# Nanobody swaps against a RelE/StbE family toxin

The target is a RelE/StbE family addiction module toxin from Clostridia.

Target sequence: MPNIIYTKKAKKSIQSLDIGVKDRVKDGIEKIPFGDIKKLQGYSNLYRLRIGDYRVIYQIEHDTIVIDAVLPRGEAYKGL

Starting nanobody, numbered sequentially rather than by an antibody scheme: QVQLVESGGGMVQPGGSLRLSCAASGFTFSKYFMSWVRRAPGKGPEWVSTIWLNPSNTNYADSVKGRFTISRDNAKNTLYLQMNSLKPEDTALYYCAAYDSRDGDRHWGQGTQVTVSS

Computed backbone of the complex, before any changes:
Amino acid sequence: MPNIIYTKKAKKSIQSLDIGVKDRVKDGIEKIPFGDIKKLQGYSNLYRLRIGDYRVIYQIEHDTIVIDAVLPRGEAYKGL
Amino acid sequence: QVQLVESGGGMVQPGGSLRLSCAASGFTFSKYFMSWVRRAPGKGPEWVSTIWLNPSNTNYADSVKGRFTISRDNAKNTLYLQMNSLKPEDTALYYCAAYDSRDGDRHWGQGTQVTVSS
Repeated sequence: MPNIIYTKKAKKSIQSLDIGVKDRVKDGIEKIPFGDIKKLQGYSNLYRLRIGDYRVIYQIEHDTIVIDAVLPRGEAYKGL
Repeated sequence: QVQLVESGGGMVQPGGSLRLSCAASGFTFSKYFMSWVRRAPGKGPEWVSTIWLNPSNTNYADSVKGRFTISRDNAKNTLYLQMNSLKPEDTALYYCAAYDSRDGDRHWGQGTQVTVSS
């Protein structure tokens, strides 16, 4: 299993989600790099996975994925 | 030019086994994450398994855990899927996919058909 690390911010966001949304977000993260993924411009190693009305912001280094944030659509990402 | 060519599909009885291959060319194979994705009749794509740059880093959909094994041979630029204990619900067109994490693009093969029926 590849290493998936959640930041404190990401964990807090996921825990606040309704159970159905939480399950969909966790399922989507588990399938990275499968999914609706785009590289974020202006960052060297930052990506967005879209899951319904949410975006998962993550970094990938070698075989390690760091989940940085889970944001609703339209909310600006404010950096690491 | 990136090419992914799947092979090894066929018809098999429930409980049988098949081994799929995906021959890759046109990119540095060892630098890509590789996946198997399947599409059953009338359904959208379903993720099956991913193998990462370190070949020991693998994960599987719950529906195939313990029955399917993903592997790669970087010297031969080939991805494999060993499918054991096949069930009728495994009937699908199986695609390999290559993933460049830097630009998020995915390359797909044309698929190989697996049919499991009694």

All structures and binding outcomes here are computed predictions, not measurements.

## CDR2 and the edge of CDR3

What does N59→R + D103→T do? The binder's N59, in CDR2, lies against target M1 and P2 and hydrogen-bonds to the backbone of E30, while D103, in CDR3, has no steady partner. The predicted effect is positive, and this design becomes the template, the running best on which further swaps are made. R59 keeps M1 and P2, bonds to the P2 backbone and forms a salt bridge with E30; binder N57 gains a bond to the M1 backbone. T103 only grazes target K39 and Y47, so the charge pairing is the likelier cause, though this round cannot separate the swaps.

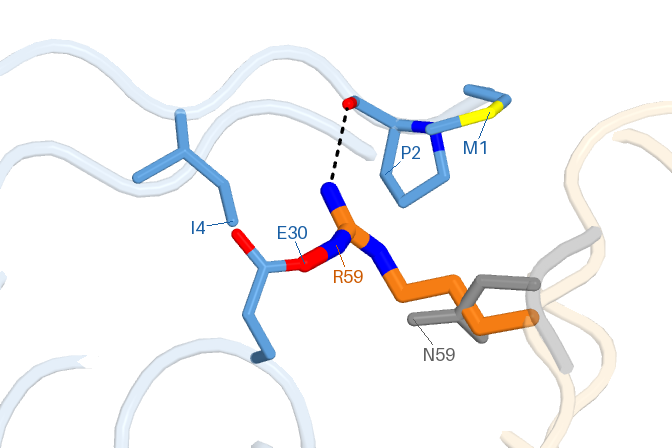
N59→R near target M1, P2, I4 and E30, with the old side chain gray, the new one orange and target residues blue. The close-ups each come from a single predicted structure, whose polar contacts are dashed; some don't hold up in repeat predictions, and the text doesn't count them.

What happens with R59→N, keeping T103? This removes the arginine's reach across target M1, P2 and E30. The modelled interaction gets much weaker, and no reliable pose emerges. With position 59 now isolated, arginine clearly matters, probably because it is long enough, and suitably charged, to pair with E30.

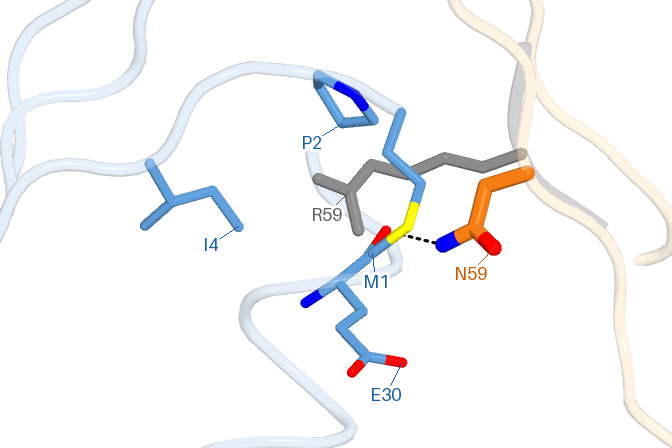
R59→N beside target M1, P2, I4 and E30.

How does N54→F + G104→I fare? The backbone of N54, in CDR2, hydrogen-bonds to target D63, and G104, in CDR3, brushes target Y47. The pair is predicted to destabilize the complex severely, leaving the binder without a dependable placement. Asparagine and glycine both allow turn shapes that bulkier residues resist, so either swap could be responsible.

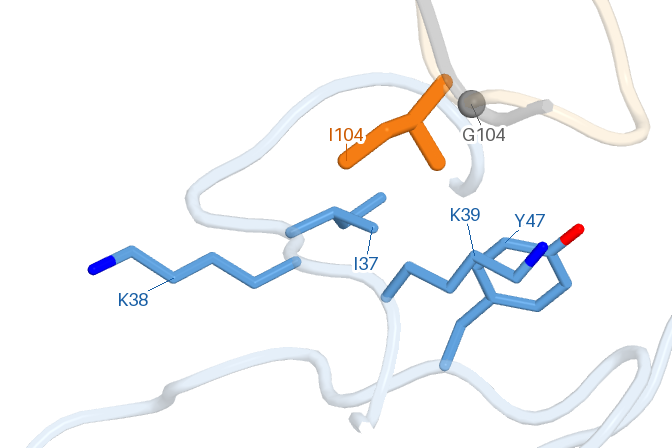
G104→I with target I37, K38, K39 and Y47.

## Around target P33 and D63

What comes of F33→I in CDR1? The binder's phenylalanine rests on target P33 and I60. The modelled interaction gets stronger, and I33 joins the template. It keeps only P33, but in CDR3, S101 now meets I60 and the G104 backbone bonds to target Y47, while binder L53 loses contact with target H62. The smaller side chain may let CDR3 settle closer.

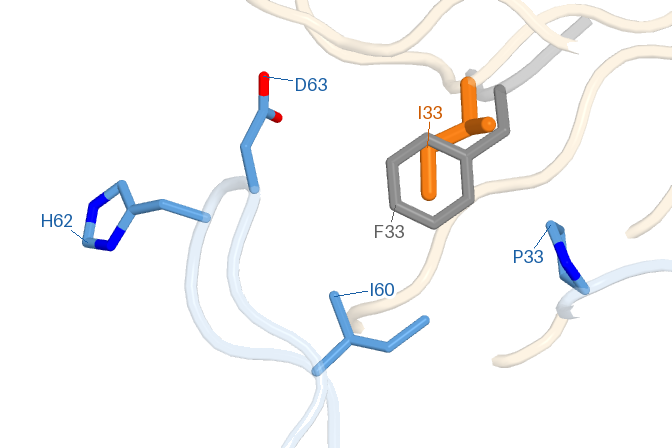
F33→I among target P33, I60, H62 and D63.

What about N57→S + G104→S? In CDR2, N57 sits against target M1 and P2 and hydrogen-bonds to D63 and the M1 backbone; G104 makes its backbone bond to target Y47. The predicted effect is negative, so the template stands. S57 still touches M1 and P2 but loses its hydrogen bonds, and S104 merely skims K39 and Y47. Serine may be too short at 57, too restrictive at 104, or both.

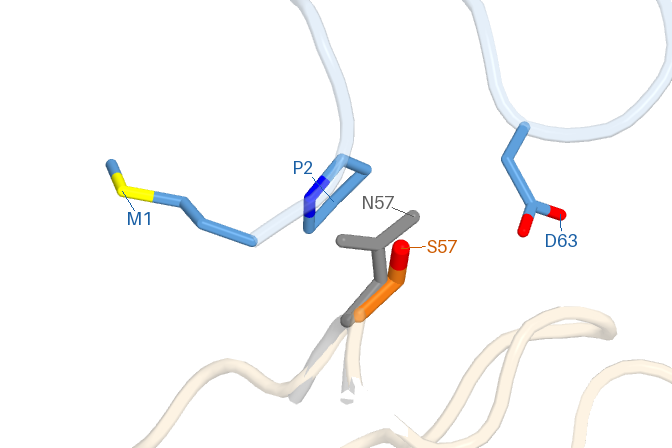
N57→S next to target M1, P2 and D63.

How does the complex respond to T50→Y? This CDR2 threonine makes only faint contact with target P33. The swap is predicted to destabilize the complex greatly, and no trustworthy pose remains. A large ring probably does not fit here: light contact need not mean spare room.

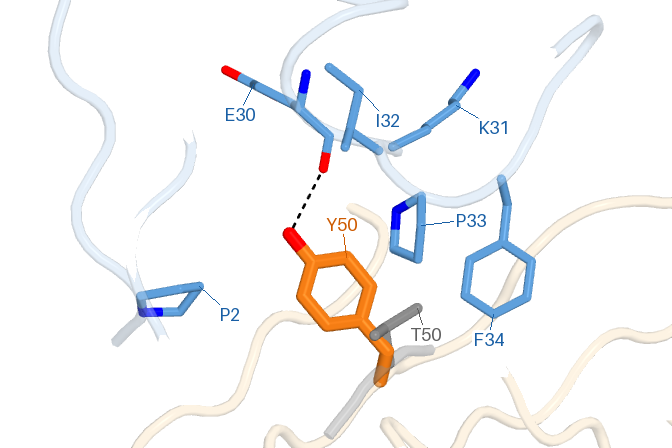
T50→Y with target P2, E30, K31, I32, P33 and F34.

What does L53→Q change? Binder L53, in CDR2, hydrogen-bonds to target D63 through its backbone. The modelled interaction gets weaker. Q53 hardly reaches D63, and its neighbor N54 also loses its backbone bond to that residue. The leucine side chain may help position the loop so that its backbone faces the aspartate.

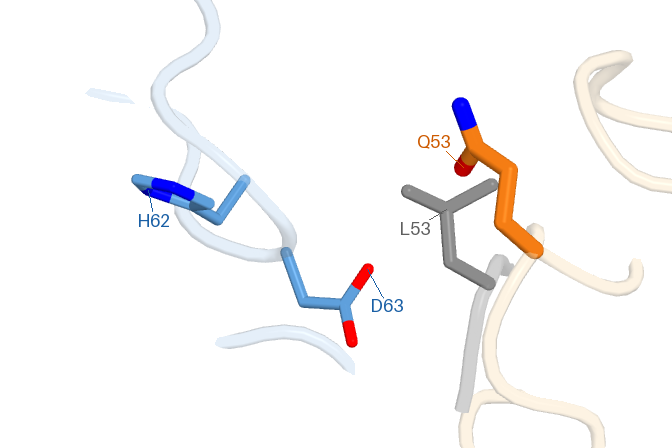
L53→Q beside target H62 and D63.

## CDR3 and target Y47

Does R102→K make a difference? In the template, this CDR3 arginine forms a backbone hydrogen bond to target K39. The predicted effect is about neutral, and R102 stays. K102 has only glancing contact with target K39, N45 and Y47, which suggests that neither the bond nor arginine's particular head group is essential.

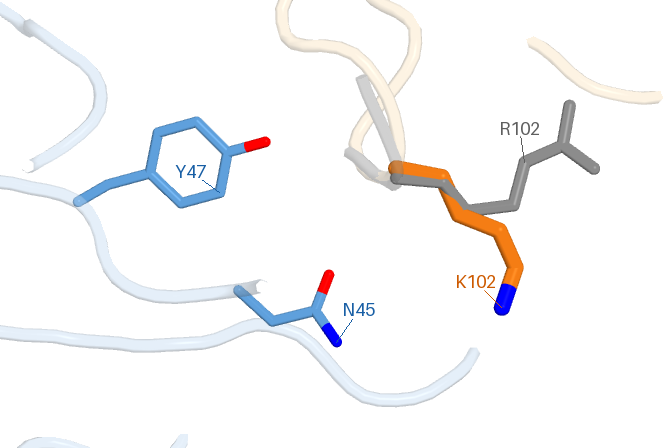
R102→K near target N45 and Y47.

What follows when Y99→F removes a hydroxyl from CDR3? The tyrosine leans on target P33. This swap is predicted to stabilize the complex and is carried forward. F99 keeps P33 and adds target I37 and Y47. A plain ring likely sits more comfortably in this largely nonpolar patch, where a hydroxyl would be costly to bury.

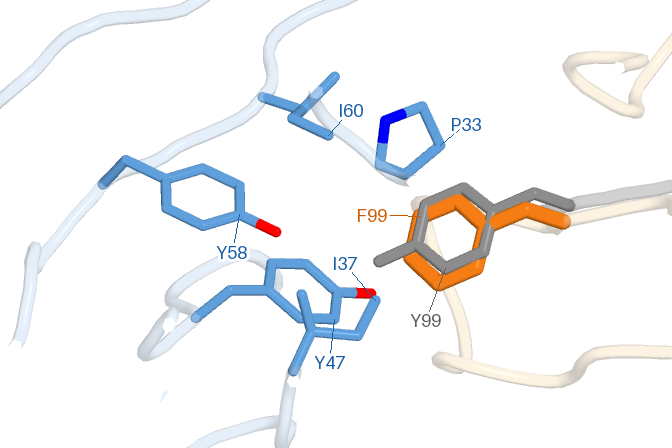
Y99→F among target P33, I37, Y47, Y58 and I60.

## The CDR2 loop and binder R106

What does a charge at position 53, through L53→D, do? The leucine's backbone is bonded to target D63. The predicted effect is strongly negative. D53 puts one carboxylate close to another, and repulsion from D63 is the likely cause. Binder N54 loses its bond to D63, R59 leaves target M1 and F99 leaves target I37. A new bond from binder R106 to the backbone of target G35 does not compensate.

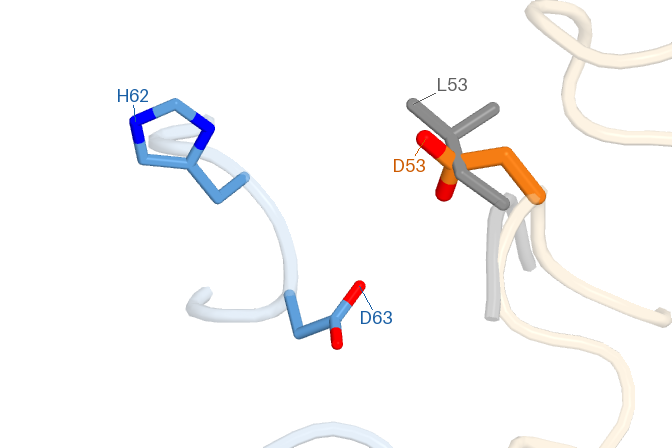
L53→D next to target H62 and D63.

How does W52→K + R106→Y turn out? W52, in CDR2, spreads over target P2, I32, I60, D63 and I65. R106, in CDR3, bonds to the backbone of target P33 and lies along I37. The modelled interaction gets far weaker, with no credible pose. Losing the broad tryptophan ring is a plausible reason, but this round alone cannot assign blame.

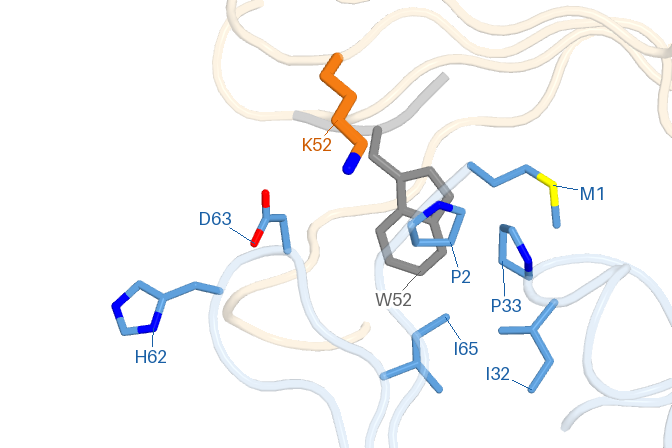
W52→K with target M1, P2, I32, P33, H62, D63 and I65.

And R106→Y by itself? The arginine's partners are again the target's P33 backbone and I37. The modelled interaction is essentially unchanged, and the template keeps R106. Tyrosine reproduces both the hydrogen bond and the packing, which points to W52→K as the main trouble in the previous round.

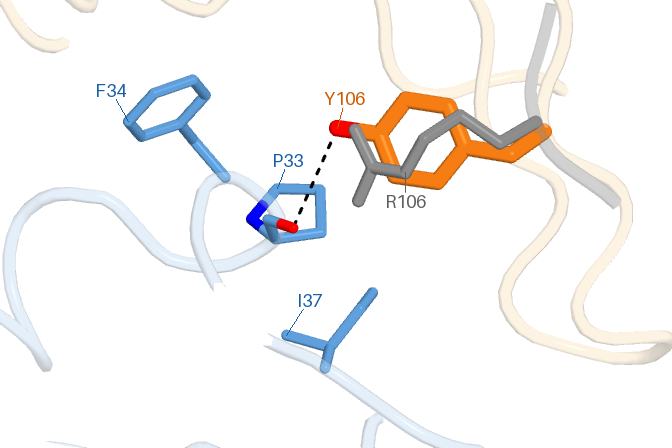
R106→Y beside target P33, F34 and I37.

What is the effect of T58→Y? This CDR2 threonine only brushes target M1 and P2. The swap is predicted to leave the complex about as stable as before and is not adopted. Y58 is just as marginal, although binder S56 gains a backbone-to-backbone bond with M1. The side chain probably points away from the target.

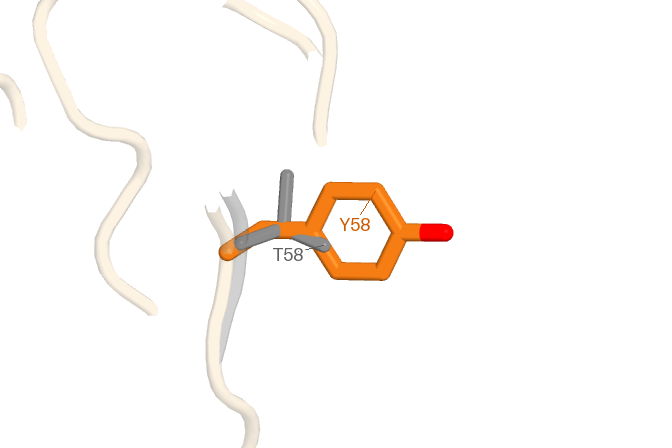
T58→Y, with no target residue close enough to be drawn.

## The nonpolar surface around target P33

Where does F99→L + R106→Y lead? Binder F99 covers target P33, I37 and Y47, while R106 engages I37 and the P33 backbone. Together the swaps are predicted to destabilize the complex sharply. L99 retains only P33, and Y106 scarcely meets target P33 and F34. Since R106→Y alone is neutral, losing the ring at 99 is the likely cause, though the swaps may compound each other.

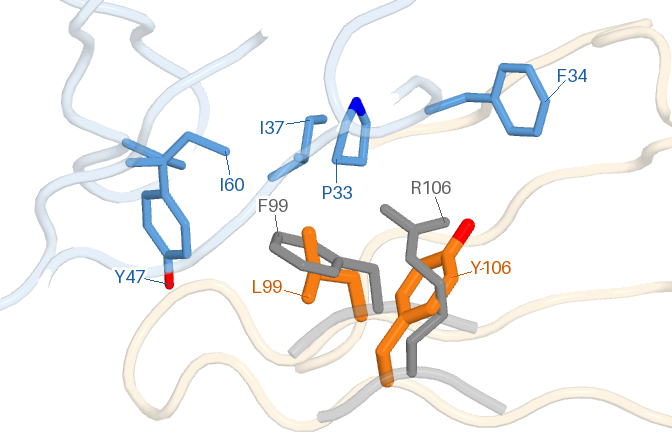
F99→L + R106→Y with target P33, F34, I37, Y47 and I60.

What does T50→I bring? The binder's threonine is just within reach of target P33. The modelled interaction gets much weaker. I50 actually makes fuller contact with P33, so the contacts do not explain this result.

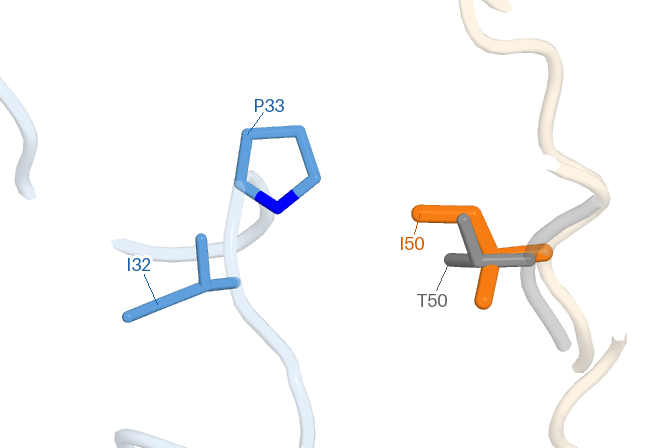
T50→I near target I32 and P33.

How does W52→N compare with the template? The tryptophan spans target P2, I32, I60, D63 and I65. Here the predicted effect is negative. N52 touches D63 and hydrogen-bonds to its backbone and to target N3, but gives up the nonpolar contacts. Binder N57 shifts from M1 and P2 to N3, R59 loses M1, and R106 gains a bond to the backbone of target G35. The new polar contacts apparently cannot replace the surface that tryptophan buries.

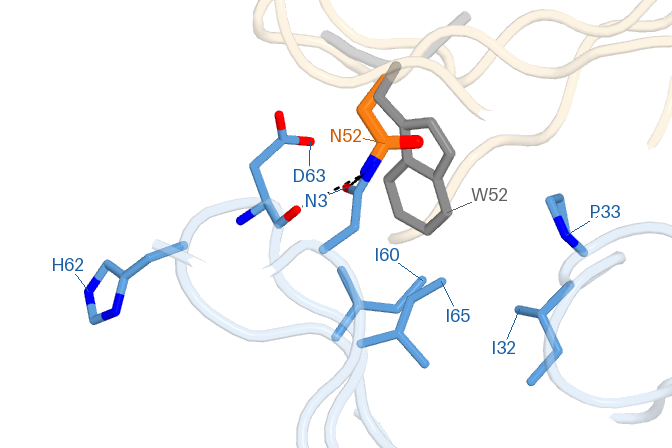
W52→N among target N3, I32, P33, I60, H62, D63 and I65.

What happens when F99→W enlarges the ring? The phenylalanine nestles against target P33, I37 and Y47. The modelled interaction gets weaker. W99 keeps P33 and Y47 but trades I37 for I60, and binder L53 picks up target H62. The larger ring may have to sit differently, at the expense of a snug fit.

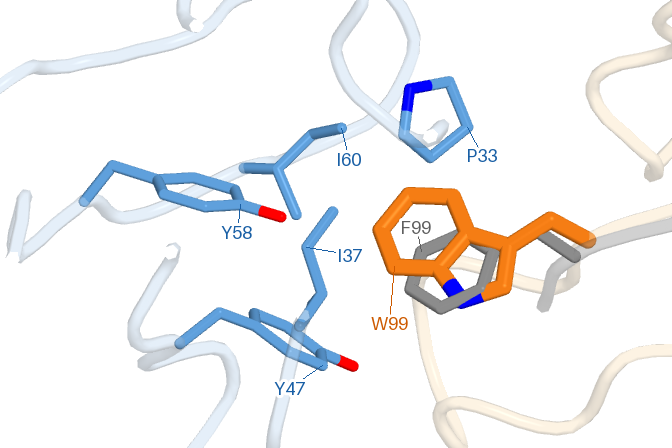
F99→W with target P33, I37, Y47, Y58 and I60.

And when F99→G removes the side chain? The same ring contacts with target P33, I37 and Y47 are in play. The predicted effect is large and negative, and the binder finds no convincing position. Glycine probably leaves the patch uncovered and makes CDR3 more flexible.

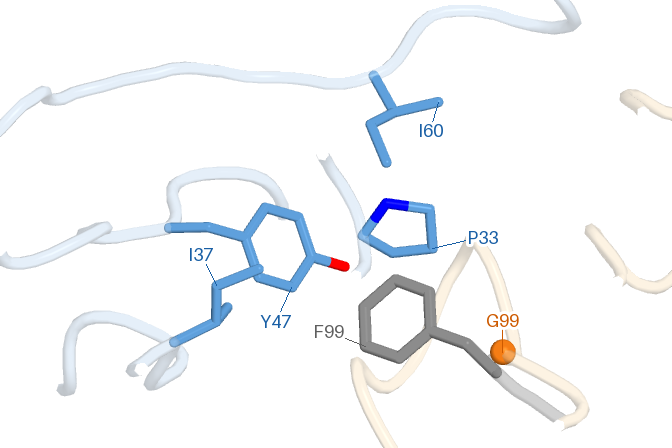
F99→G beside target P33, I37, Y47 and I60.

What does T50→E + L53→I do in CDR2? T50 lightly touches target P33, and the L53 backbone bonds to target D63. The pair is predicted to destabilize the complex and is not kept. I53 preserves the bond and also rests against D63, while E50 only skirts target K31, I32 and P33. A poorly paired charge at 50 may be costly, and other swaps there also fare badly, but neither change is isolated.

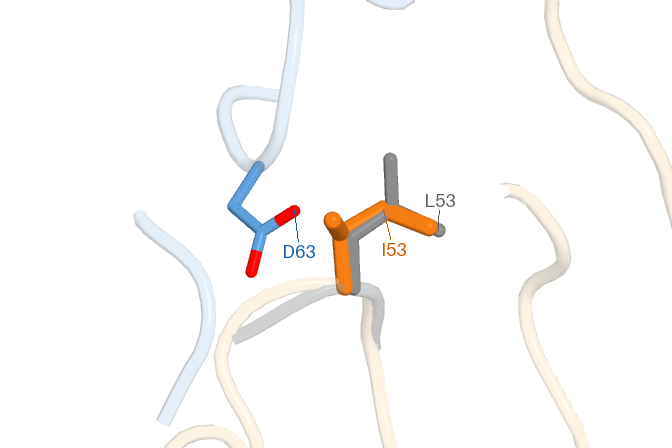
L53→I next to target D63.

## What this target wants from a binder

The best design carries F33→I + N59→R + Y99→F + D103→T. Its modelled interaction is much stronger than that of the start, and its interface is predicted with confidence.

Final sequence: QVQLVESGGGMVQPGGSLRLSCAASGFTFSKYIMSWVRRAPGKGPEWVSTIWLNPSNTRYADSVKGRFTISRDNAKNTLYLQMNSLKPEDTALYYCAAFDSRTGDRHWGQGTQVTVSS

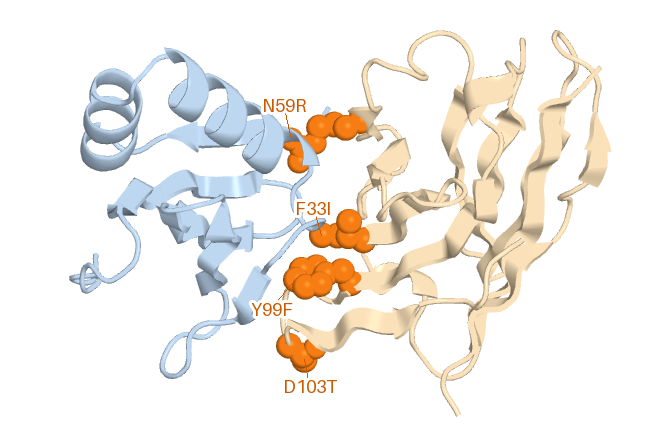
The final complex, with the target pale blue, the binder pale orange and side chains that differ from the start as orange spheres.

The predictions favor well-fitted nonpolar side chains at the center: tryptophan at binder position 52, over target P2, I32, I60 and I65; phenylalanine at 99, against P33, I37 and Y47; and isoleucine rather than phenylalanine at 33. The binder's framework residues V37 and W47 cover target F34, though no round tests them.

Around this center, they favor arginine at 59 near target E30, a contact modelled as a salt bridge at first and as a bond to the E30 backbone in the final design. They also favor keeping binder L53, N54 and N57, which hydrogen-bond to target D63, and G104 beside target Y47, although the last three are tested only in paired swaps. Lysine at 102 and tyrosine at 58 or 106 are tolerated individually, without predicted gain.

The predictions argue against a negative charge beside target D63, a polar replacement for binder W52, a smaller or larger residue than phenylalanine at 99, and anything bulkier than threonine at 50.